Interviewer: The target is a molluscan BTB domain-containing protein: MSELHKIRDGRIKLDIGGHQFTTSLTSLTRDPASMLSAMFSGRHDLKTEADGSYFIDRDGTHFRYILNYLRDGMIKEGTLPLNDNLWRELLTEAEYYQLNDLTEYLSSLLYSKSTPEGDTFV

The starting binder is a nanobody: QVQLVESGGGLVQAGDSLRLSCAASGRGFSRLSMGWFRQALGKEREFVAVIRGITGSTYYTDSVKGRFTISRDNAKNTVYLQMNSLKPEDTAVYYCARVLWLGIGDDVEGLRPDYWGQGTQVTVSS

This is the structural model for those sequences.
């Protein structure tokens, strides 16, 4: 019985800069190239806080979007607000967690916003 | 708005090679996924090739694997399609596109083109 099998049967509690989340190992390891997958793959001894959560010293304000992306395996249409500042903040976190596909997607959204004023060509 | 301008099309014989270019305007080109699509007369536009912006990974439709190569030059904001061993069935208008990559991993079914060039005609006679 591998450690991965044992870990995947449990719920994972996260504390992201004071914001609490509960999810599955399957979701956290959805992107095998990500930092989250490396942290929770069973190759590292991770220390929990007293309440059983794993602490990550990052801004957790918008982490729900990262987590839903991992849960769904994609950004579902209509679920990300039209908000450049949100996209920039999420881009920073996607880069931190080494979520390359999400980084590319958010970069594409921000690229579209850089269109010169008055240019109507798509 | 992104502007994409294709060039390099023309009339060639079966077995010949062509290289298509797509010049992109705007900032942030190096982080974009870019693709080539084609539309034969009377048919729907179909995927040909894509190159990822962040990873540089490339993907091709089965009918062109081993014959076509997509590449990019980020300093020139340009994407290329090298087409070797051309066949009459490769005859089409070829379009450059910026693509959104919606999902995790290498599943090309998750790509969504959303900015298109004007197209360049490639005609391959037998």
């Amino acid at each position: 019985m591998s450690e991965l099998h044992k870990i995947r049967d449990g719920r994972i509690k996260l504390d992201i800069g004071g914001h609490q989340f509960t999810t599955s190992l399957t979701s956290l390891t959805r992107d095998p190239a990500s930092m989250l997958s490396a942290m929770f793959s069973g190759r590292h001894d991770l220390k929990t806080e007293a309440d059983g959560s794993y602490f990550i010293d990052r801004d957790g304000t918008h982490f729900r979007y990262i987590l839903n992306y991992l849960r769904d395996g994609m950004i579902k249409e209509g679920t990300l607000p039209l908000n450049d500042n949100l996209w920039r903040e999420l881009l920073t976190e996607a880069e931190y967690y080494q979520l390359n596909d999400l980084t590319e997607y958010l970069s594409s959204l921000l690229y579209s916003k850089s269109t010169p004023e008055g240019d109507t060509f798509v | 708005q992104v502007q994409l301008v294709e060039s390099g099309g023309g009339l060639v014989q079966a077995g010949d090679s062509l290289r298509l270019s797509c010049a992109a305007s705007g900032r942030g080109f190096s982080r974009l996924s870019m693709g080539w699509f084609r539309q034969a007369l009377g048919k729907e536009r179909e995927f040909v090739a894509v190159i990822r912006g962040i990873t540089g990974s490339t993907y091709y439709t089965d009918s062109v694997k081993g014959r076509f190569t997509i590449s990019r030059d980020n300093a020139k904001n340009t994407v290329y399609l090298q087409m070797n061993s051309l066949k009459p069935e490769d005859t089409a208008v070829y379009y450059c596109a910026r693509v959104l990559w919606l999902g995790i991993g290498d599943d090309v079914e998750g790509l969504r083109p959303d900015y298109w060039g004007q197209g360049t005609q490639v005609t391959v006679s037998s």

Where do they meet?

Designer: Mainly along a helical stretch of the target from N100 to S112, with acidic D101 and E104 near one end and aromatic Y111 near the other. The site also includes target E95, loop residues G73 to E77, and a patch formed by R30, D31, Y69 and L70. Numbering is sequential along each chain, with no antibody scheme. All structures and binding effects here are computed, not measured.

Interviewer: The starting design is our baseline. What does the first round, G105P/Y115M in CDR3, do?

Designer: Predicted binding is weaker. Binder G105 had a backbone hydrogen bond to target D101, and binder Y115 touched and hydrogen-bonded to target S112. Proline constrains the backbone and methionine lacks the hydroxyl, but the variant has no reliable pose, and either replacement could be responsible.

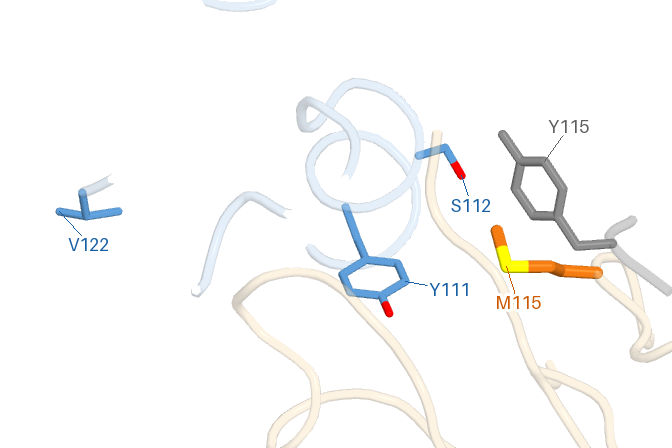
Y115M near target Y111, S112 and V122, with the old side chain gray, the new one orange and target residues blue. These views use one predicted model apiece and draw its polar contacts as dashes; the text goes by what most predictions agree on, which may be fewer bonds.

Interviewer: What about L32T/G103L, in CDR1 and CDR3?

Designer: The pair strengthens predicted binding and becomes the baseline. Binder G103 only grazed the target, whereas leucine rests against target M74, a good hydrophobic match. Binder T32 keeps the contacts with target S108 and Y111. Elsewhere, binder V2 and F29 gain packing, while R31 and G53 each lose a hydrogen bond. The M74 contact is a plausible cause, though neither replacement is isolated.

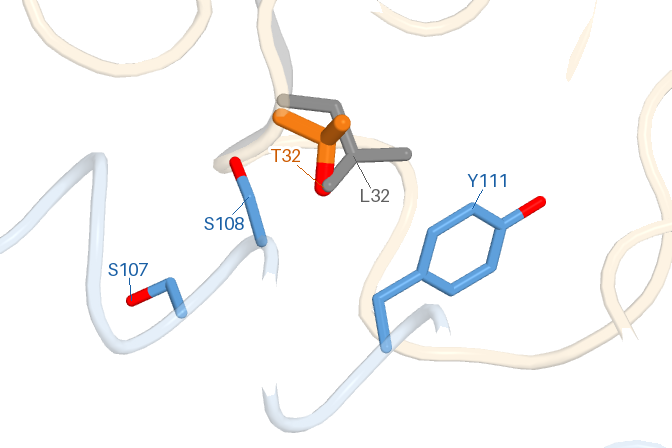
L32T beside target S107, S108 and Y111.

Interviewer: How does R52Y in CDR2 fare?

Designer: It is predicted to bind far more weakly. Binder R52 formed salt bridges with target D101 and E104. No dependable pose emerges with tyrosine, which suggests that this acidic patch needs the positive charge.

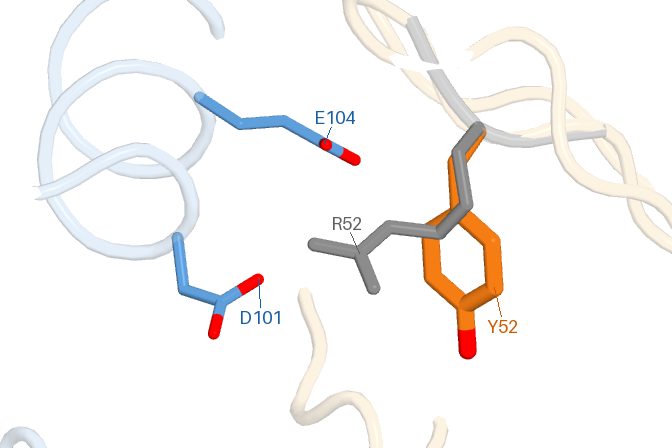
R52Y laid onto the earlier design's pose, with target D101 and E104.

Interviewer: And G105M in CDR3?

Designer: Much weaker predicted binding. The binder's glycine hydrogen-bonded through its backbone to target D101, and the methionine variant cannot be placed with confidence. The loop may need glycine's small size or flexibility here.

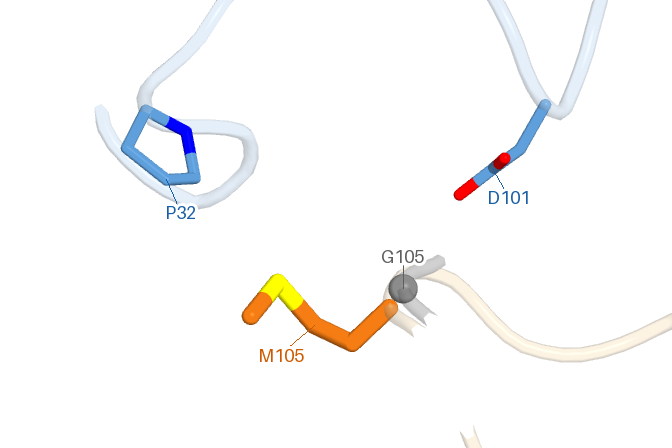
G105M with target P32 and D101.

Interviewer: What happens with R31S/I104T, in CDR1 and CDR3?

Designer: Predicted binding weakens sharply. Binder R31 had a salt bridge to target E95, while binder I104 nestled among target R30, D31, Y69, L70 and G73. Serine removes the charge, and threonine offers less hydrophobic surface. Either could matter, and the new pose is uncertain.

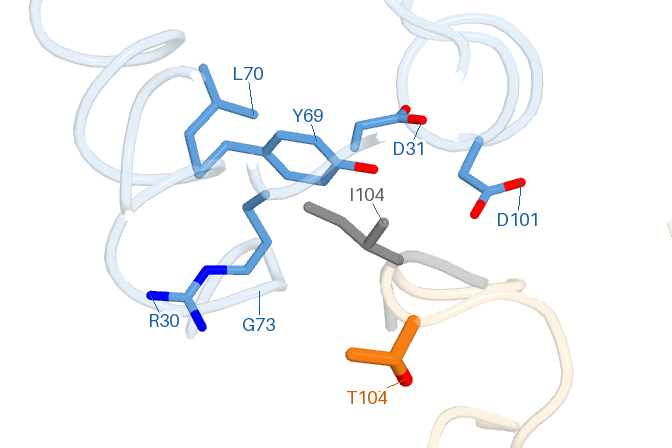
I104T among target R30, D31, Y69, L70 and G73.

Interviewer: What comes of T32Y/I54Y, in CDR1 and CDR2?

Designer: Binding is predicted to be weaker. Binder T32 lay against target S108 and Y111, but tyrosine there makes only glancing contact. Binder Y54 retains isoleucine's packing on target N100 and T103, and trades packing on E104 for a backbone hydrogen bond. Target Y111 also loses contact with binder V2, S25 and F29. That loosening may explain the result, without singling out either tyrosine.

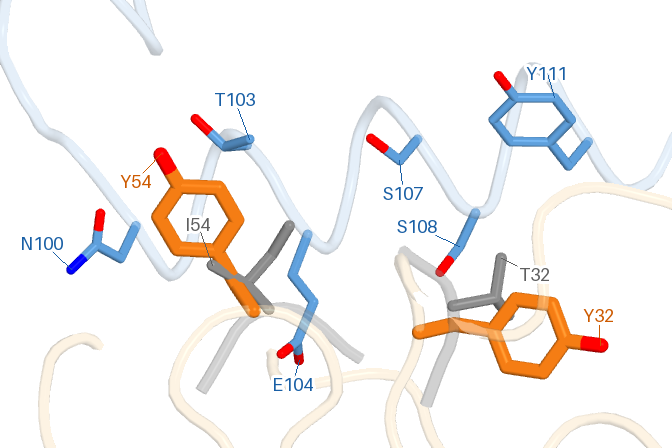
I54Y and T32Y with target N100, T103, E104, S108 and Y111.

Interviewer: How about D114Y in CDR3?

Designer: Predicted binding is stronger, so this replacement joins the baseline. The binder's aspartate had no steady contact, while tyrosine reaches target S108 and F121, plausibly because its ring offers a broad packing surface. The pose also shifts: binder R27 now meets target Y111, binder W101 meets target D101, and binder L102 packs against target I75. Binder V2, F29 and T32 give up some packing, so the gain may reflect the whole rearrangement.

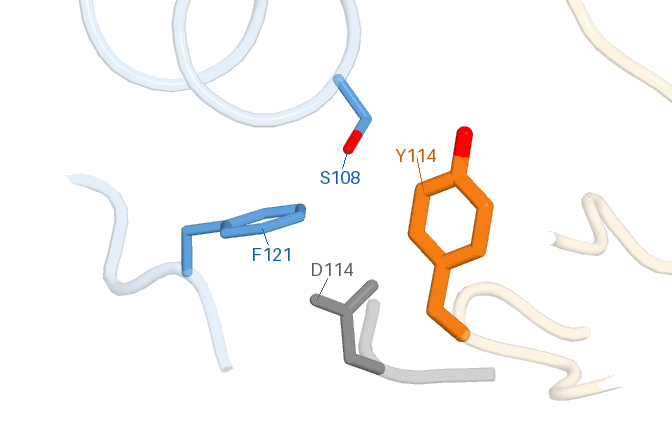
D114Y with target S108 and F121.

Interviewer: And next door, Y115R?

Designer: Predicted binding is essentially unchanged, and the baseline keeps tyrosine. By now binder Y115 only brushes target S112, and arginine likewise skims target S112 and T115. Little contact is gained or lost.

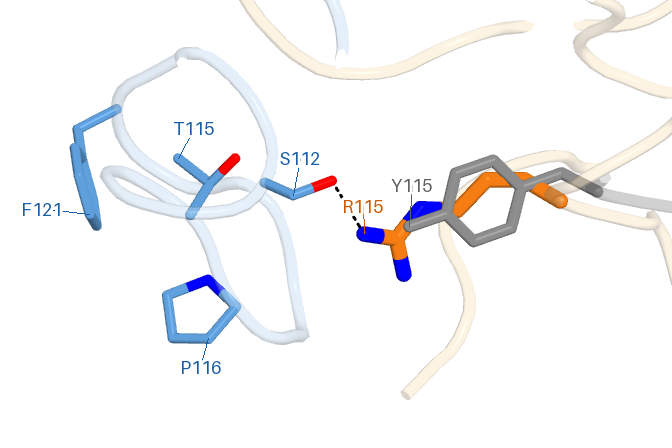
Y115R near target S112, T115, P116 and F121.

Interviewer: What does G26S in CDR1 do?

Designer: It makes predicted binding far weaker. Binder G26 had a backbone hydrogen bond to target Y111. Serine could in principle make that bond too, so the loop may depend on a shape that glycine allows, but there is no trustworthy pose to confirm it.

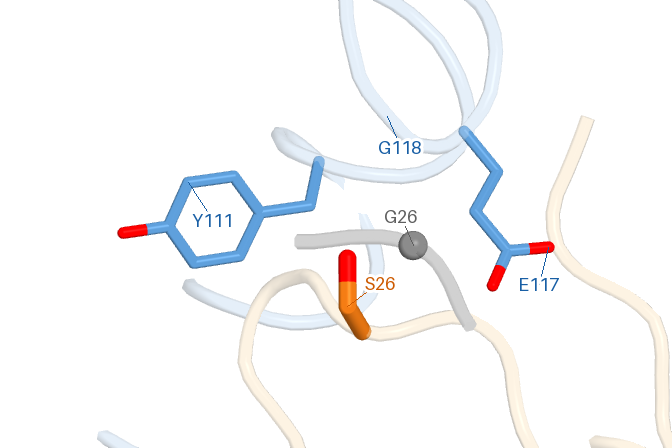
G26S near target Y111, E117 and G118.

Interviewer: Take S33G/G105Y, in CDR1 and CDR3.

Designer: Modelled binding is much weaker. Binder S33 hydrogen-bonded to target E104, which glycine does through its backbone. Binder G105 by now scarcely met target D101, whereas tyrosine makes a backbone bond to it, hydrogen-bonds to target D31 and lies against D31 and P32. Despite these and other gains, binder W101 loses its packing, and binder L102 loses both packing and backbone pairing with target I75. The new contacts may come at the cost of more valuable ones.

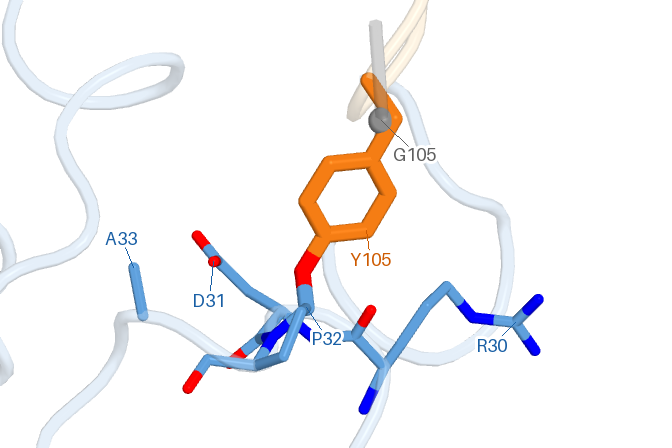
G105Y beside target R30, D31, P32 and A33.

Interviewer: What is the result for Y115W in CDR3?

Designer: Far weaker predicted binding. Tryptophan, like tyrosine, hardly reaches target S112, and binder R31 even gains a hydrogen bond to target S107. The contacts don't explain this drop.

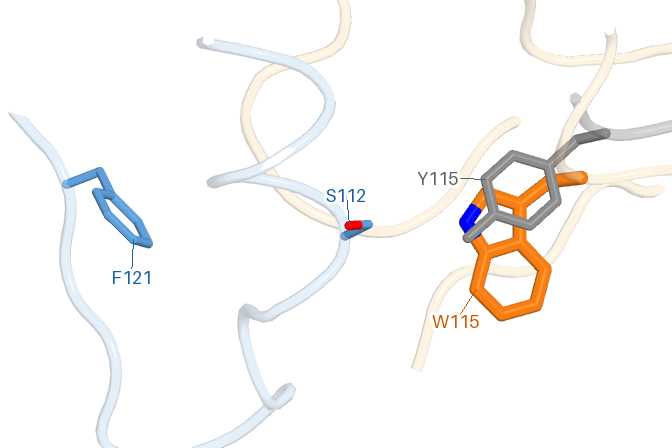
Y115W near target S112 and F121.

Interviewer: And W101Y, in the same loop?

Designer: That weakens predicted binding greatly. Binder W101 rested on target D101, which the smaller tyrosine only grazes. The pose shifts, and binder L102 loses its backbone bond to target I75 and its packing on I75 and E77. The larger ring may help hold CDR3 against that target loop.

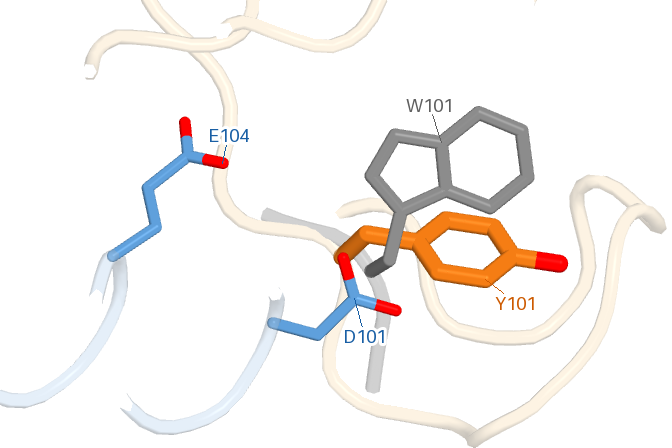
W101Y with target D101 and E104.

Interviewer: Staying in CDR3, what about I104Y?

Designer: The prediction is much weaker binding. Binder I104 fitted the patch around target Y69 and L70 while pairing backbone to backbone with target G73. The variant has no settled pose; perhaps tyrosine is too bulky for a spot that suits a compact, branched side chain.

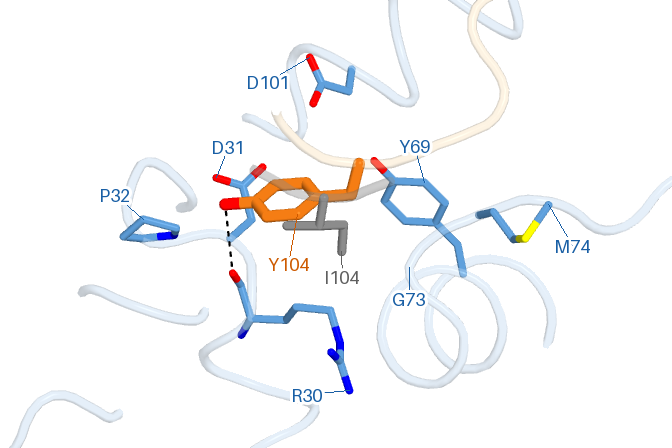
I104Y among target R30, D31, Y69, G73 and M74.

Interviewer: How does S33Y/G53K, in CDR1 and CDR2, turn out?

Designer: Computed binding is far weaker. Binder S33 and the backbone of G53 both hydrogen-bonded to target E104 in the baseline. Large side chains might crowd that close approach, though the variant's placement is unreliable and the two effects can't be separated.

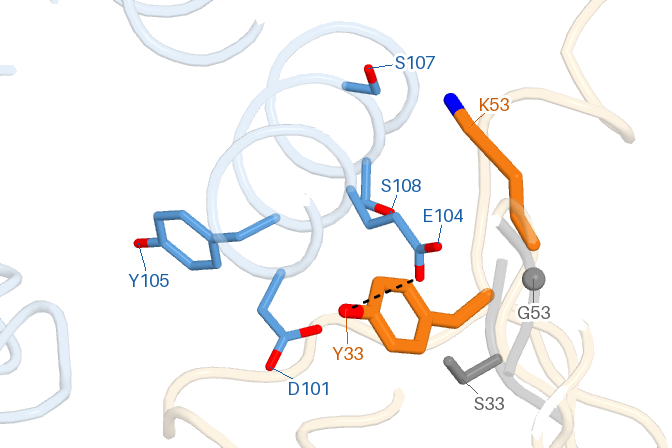
S33Y and G53K with target D101, E104, Y105, S107 and S108.

Interviewer: And G26S/S33T, both in CDR1?

Designer: Predicted binding falls steeply. Binder G26 bonded to target Y111 and binder S33 to target E104, and no clear pose shows what becomes of either bond. G26S alone was already very costly, so this round says little about threonine.

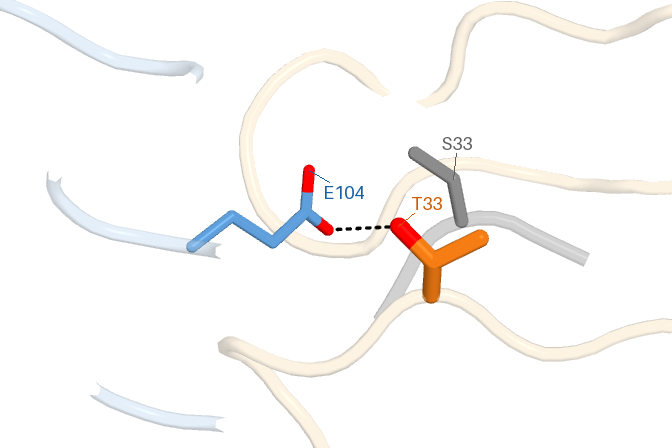
S33T beside target E104.

Interviewer: What follows from R31I/W101L, in CDR1 and CDR3?

Designer: Much weaker binding is predicted. Isoleucine cannot reproduce binder R31's salt bridge to target E95, and leucine has less surface than tryptophan to lay against target D101. Both are plausible costs, but the variant's contacts are uncertain.

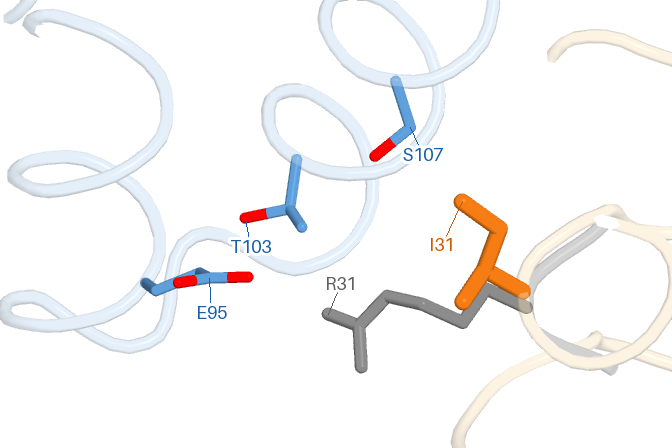
R31I laid onto the earlier design's pose, with target E95, T103 and S107.

Interviewer: What about R31L by itself?

Designer: Predicted binding is far weaker. The salt bridge to target E95 disappears, and leucine merely skims target E104 and S107. Binder L102 also loses its packing on target E77. This single replacement shows that the arginine matters in the model, probably through its charge and reach.

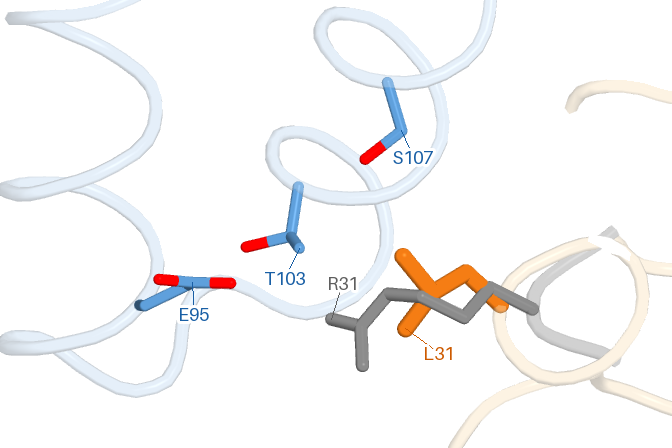
R31L with target E95, T103 and S107.

Interviewer: And its CDR1 neighbour, T32F?

Designer: Predicted binding gets stronger, making this the baseline. Since the pose shifted with D114Y, binder T32 had only light contact, with target E104. Phenylalanine spreads across target E104, S107, S108 and Y111, and binder R31 regains its hydrogen bond to target S107. The ring appears to fill space along the helix. Tyrosine did not sit this way earlier, but it carried an extra hydroxyl, came with I54Y and preceded the shift.

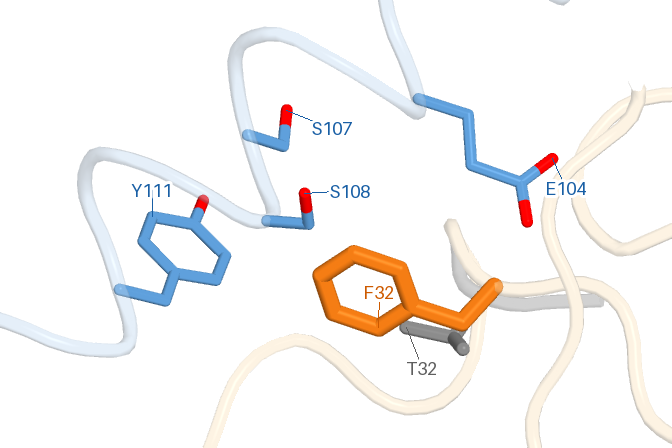
T32F with target E104, S107, S108 and Y111.

Interviewer: Which design comes out best overall?

Designer: The one carrying L32F/G103L/D114Y relative to the start. Its predicted binding is far stronger than the original's, and its interface is modelled with confidence. Its sequence is: QVQLVESGGGLVQAGDSLRLSCAASGRGFSRFSMGWFRQALGKEREFVAVIRGITGSTYYTDSVKGRFTISRDNAKNTVYLQMNSLKPEDTAVYYCARVLWLLIGDDVEGLRPYYWGQGTQVTVSS

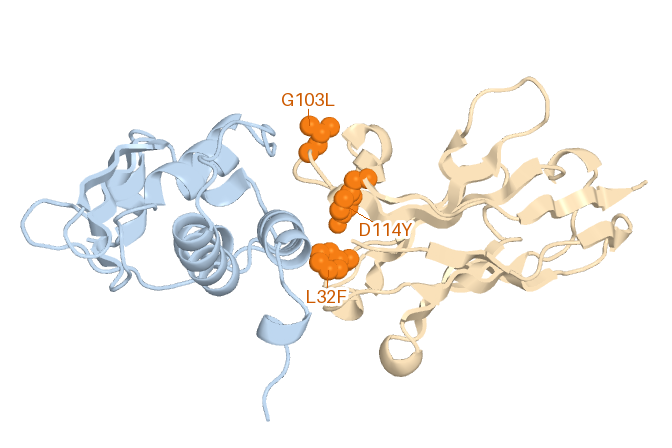
The whole final complex, with the target pale blue, the binder pale orange and side chains that differ from the start as orange spheres.

Interviewer: So what does this target want from a binder?

Designer: The predictions favor positive charges facing its acidic residues: binder R31 at target E95, binder R52 at target D101 and, though never varied, binder R112 at target E77. Along the target helix, they favor aromatic packing from binder F32 and Y114, with the small, polar binder S33 bonding to target E104.

They also favor a hydrophobic run in CDR3. Binder W101 supplies a large ring, L103 covers target M74, and binder I104 fits beside target Y69 and L70. The backbones of binder L102 and I104 pair with target I75 and G73, respectively.

On the binder, the predictions argue against removing the charge at 31 or 52, replacing the glycines at 26 or 105, shrinking W101, or putting tyrosine at 104 or tryptophan at 115. Added bulk fares best where a residue makes little contact, and where the new side chain can pack while the CDR3 backbone stays paired with the target loop.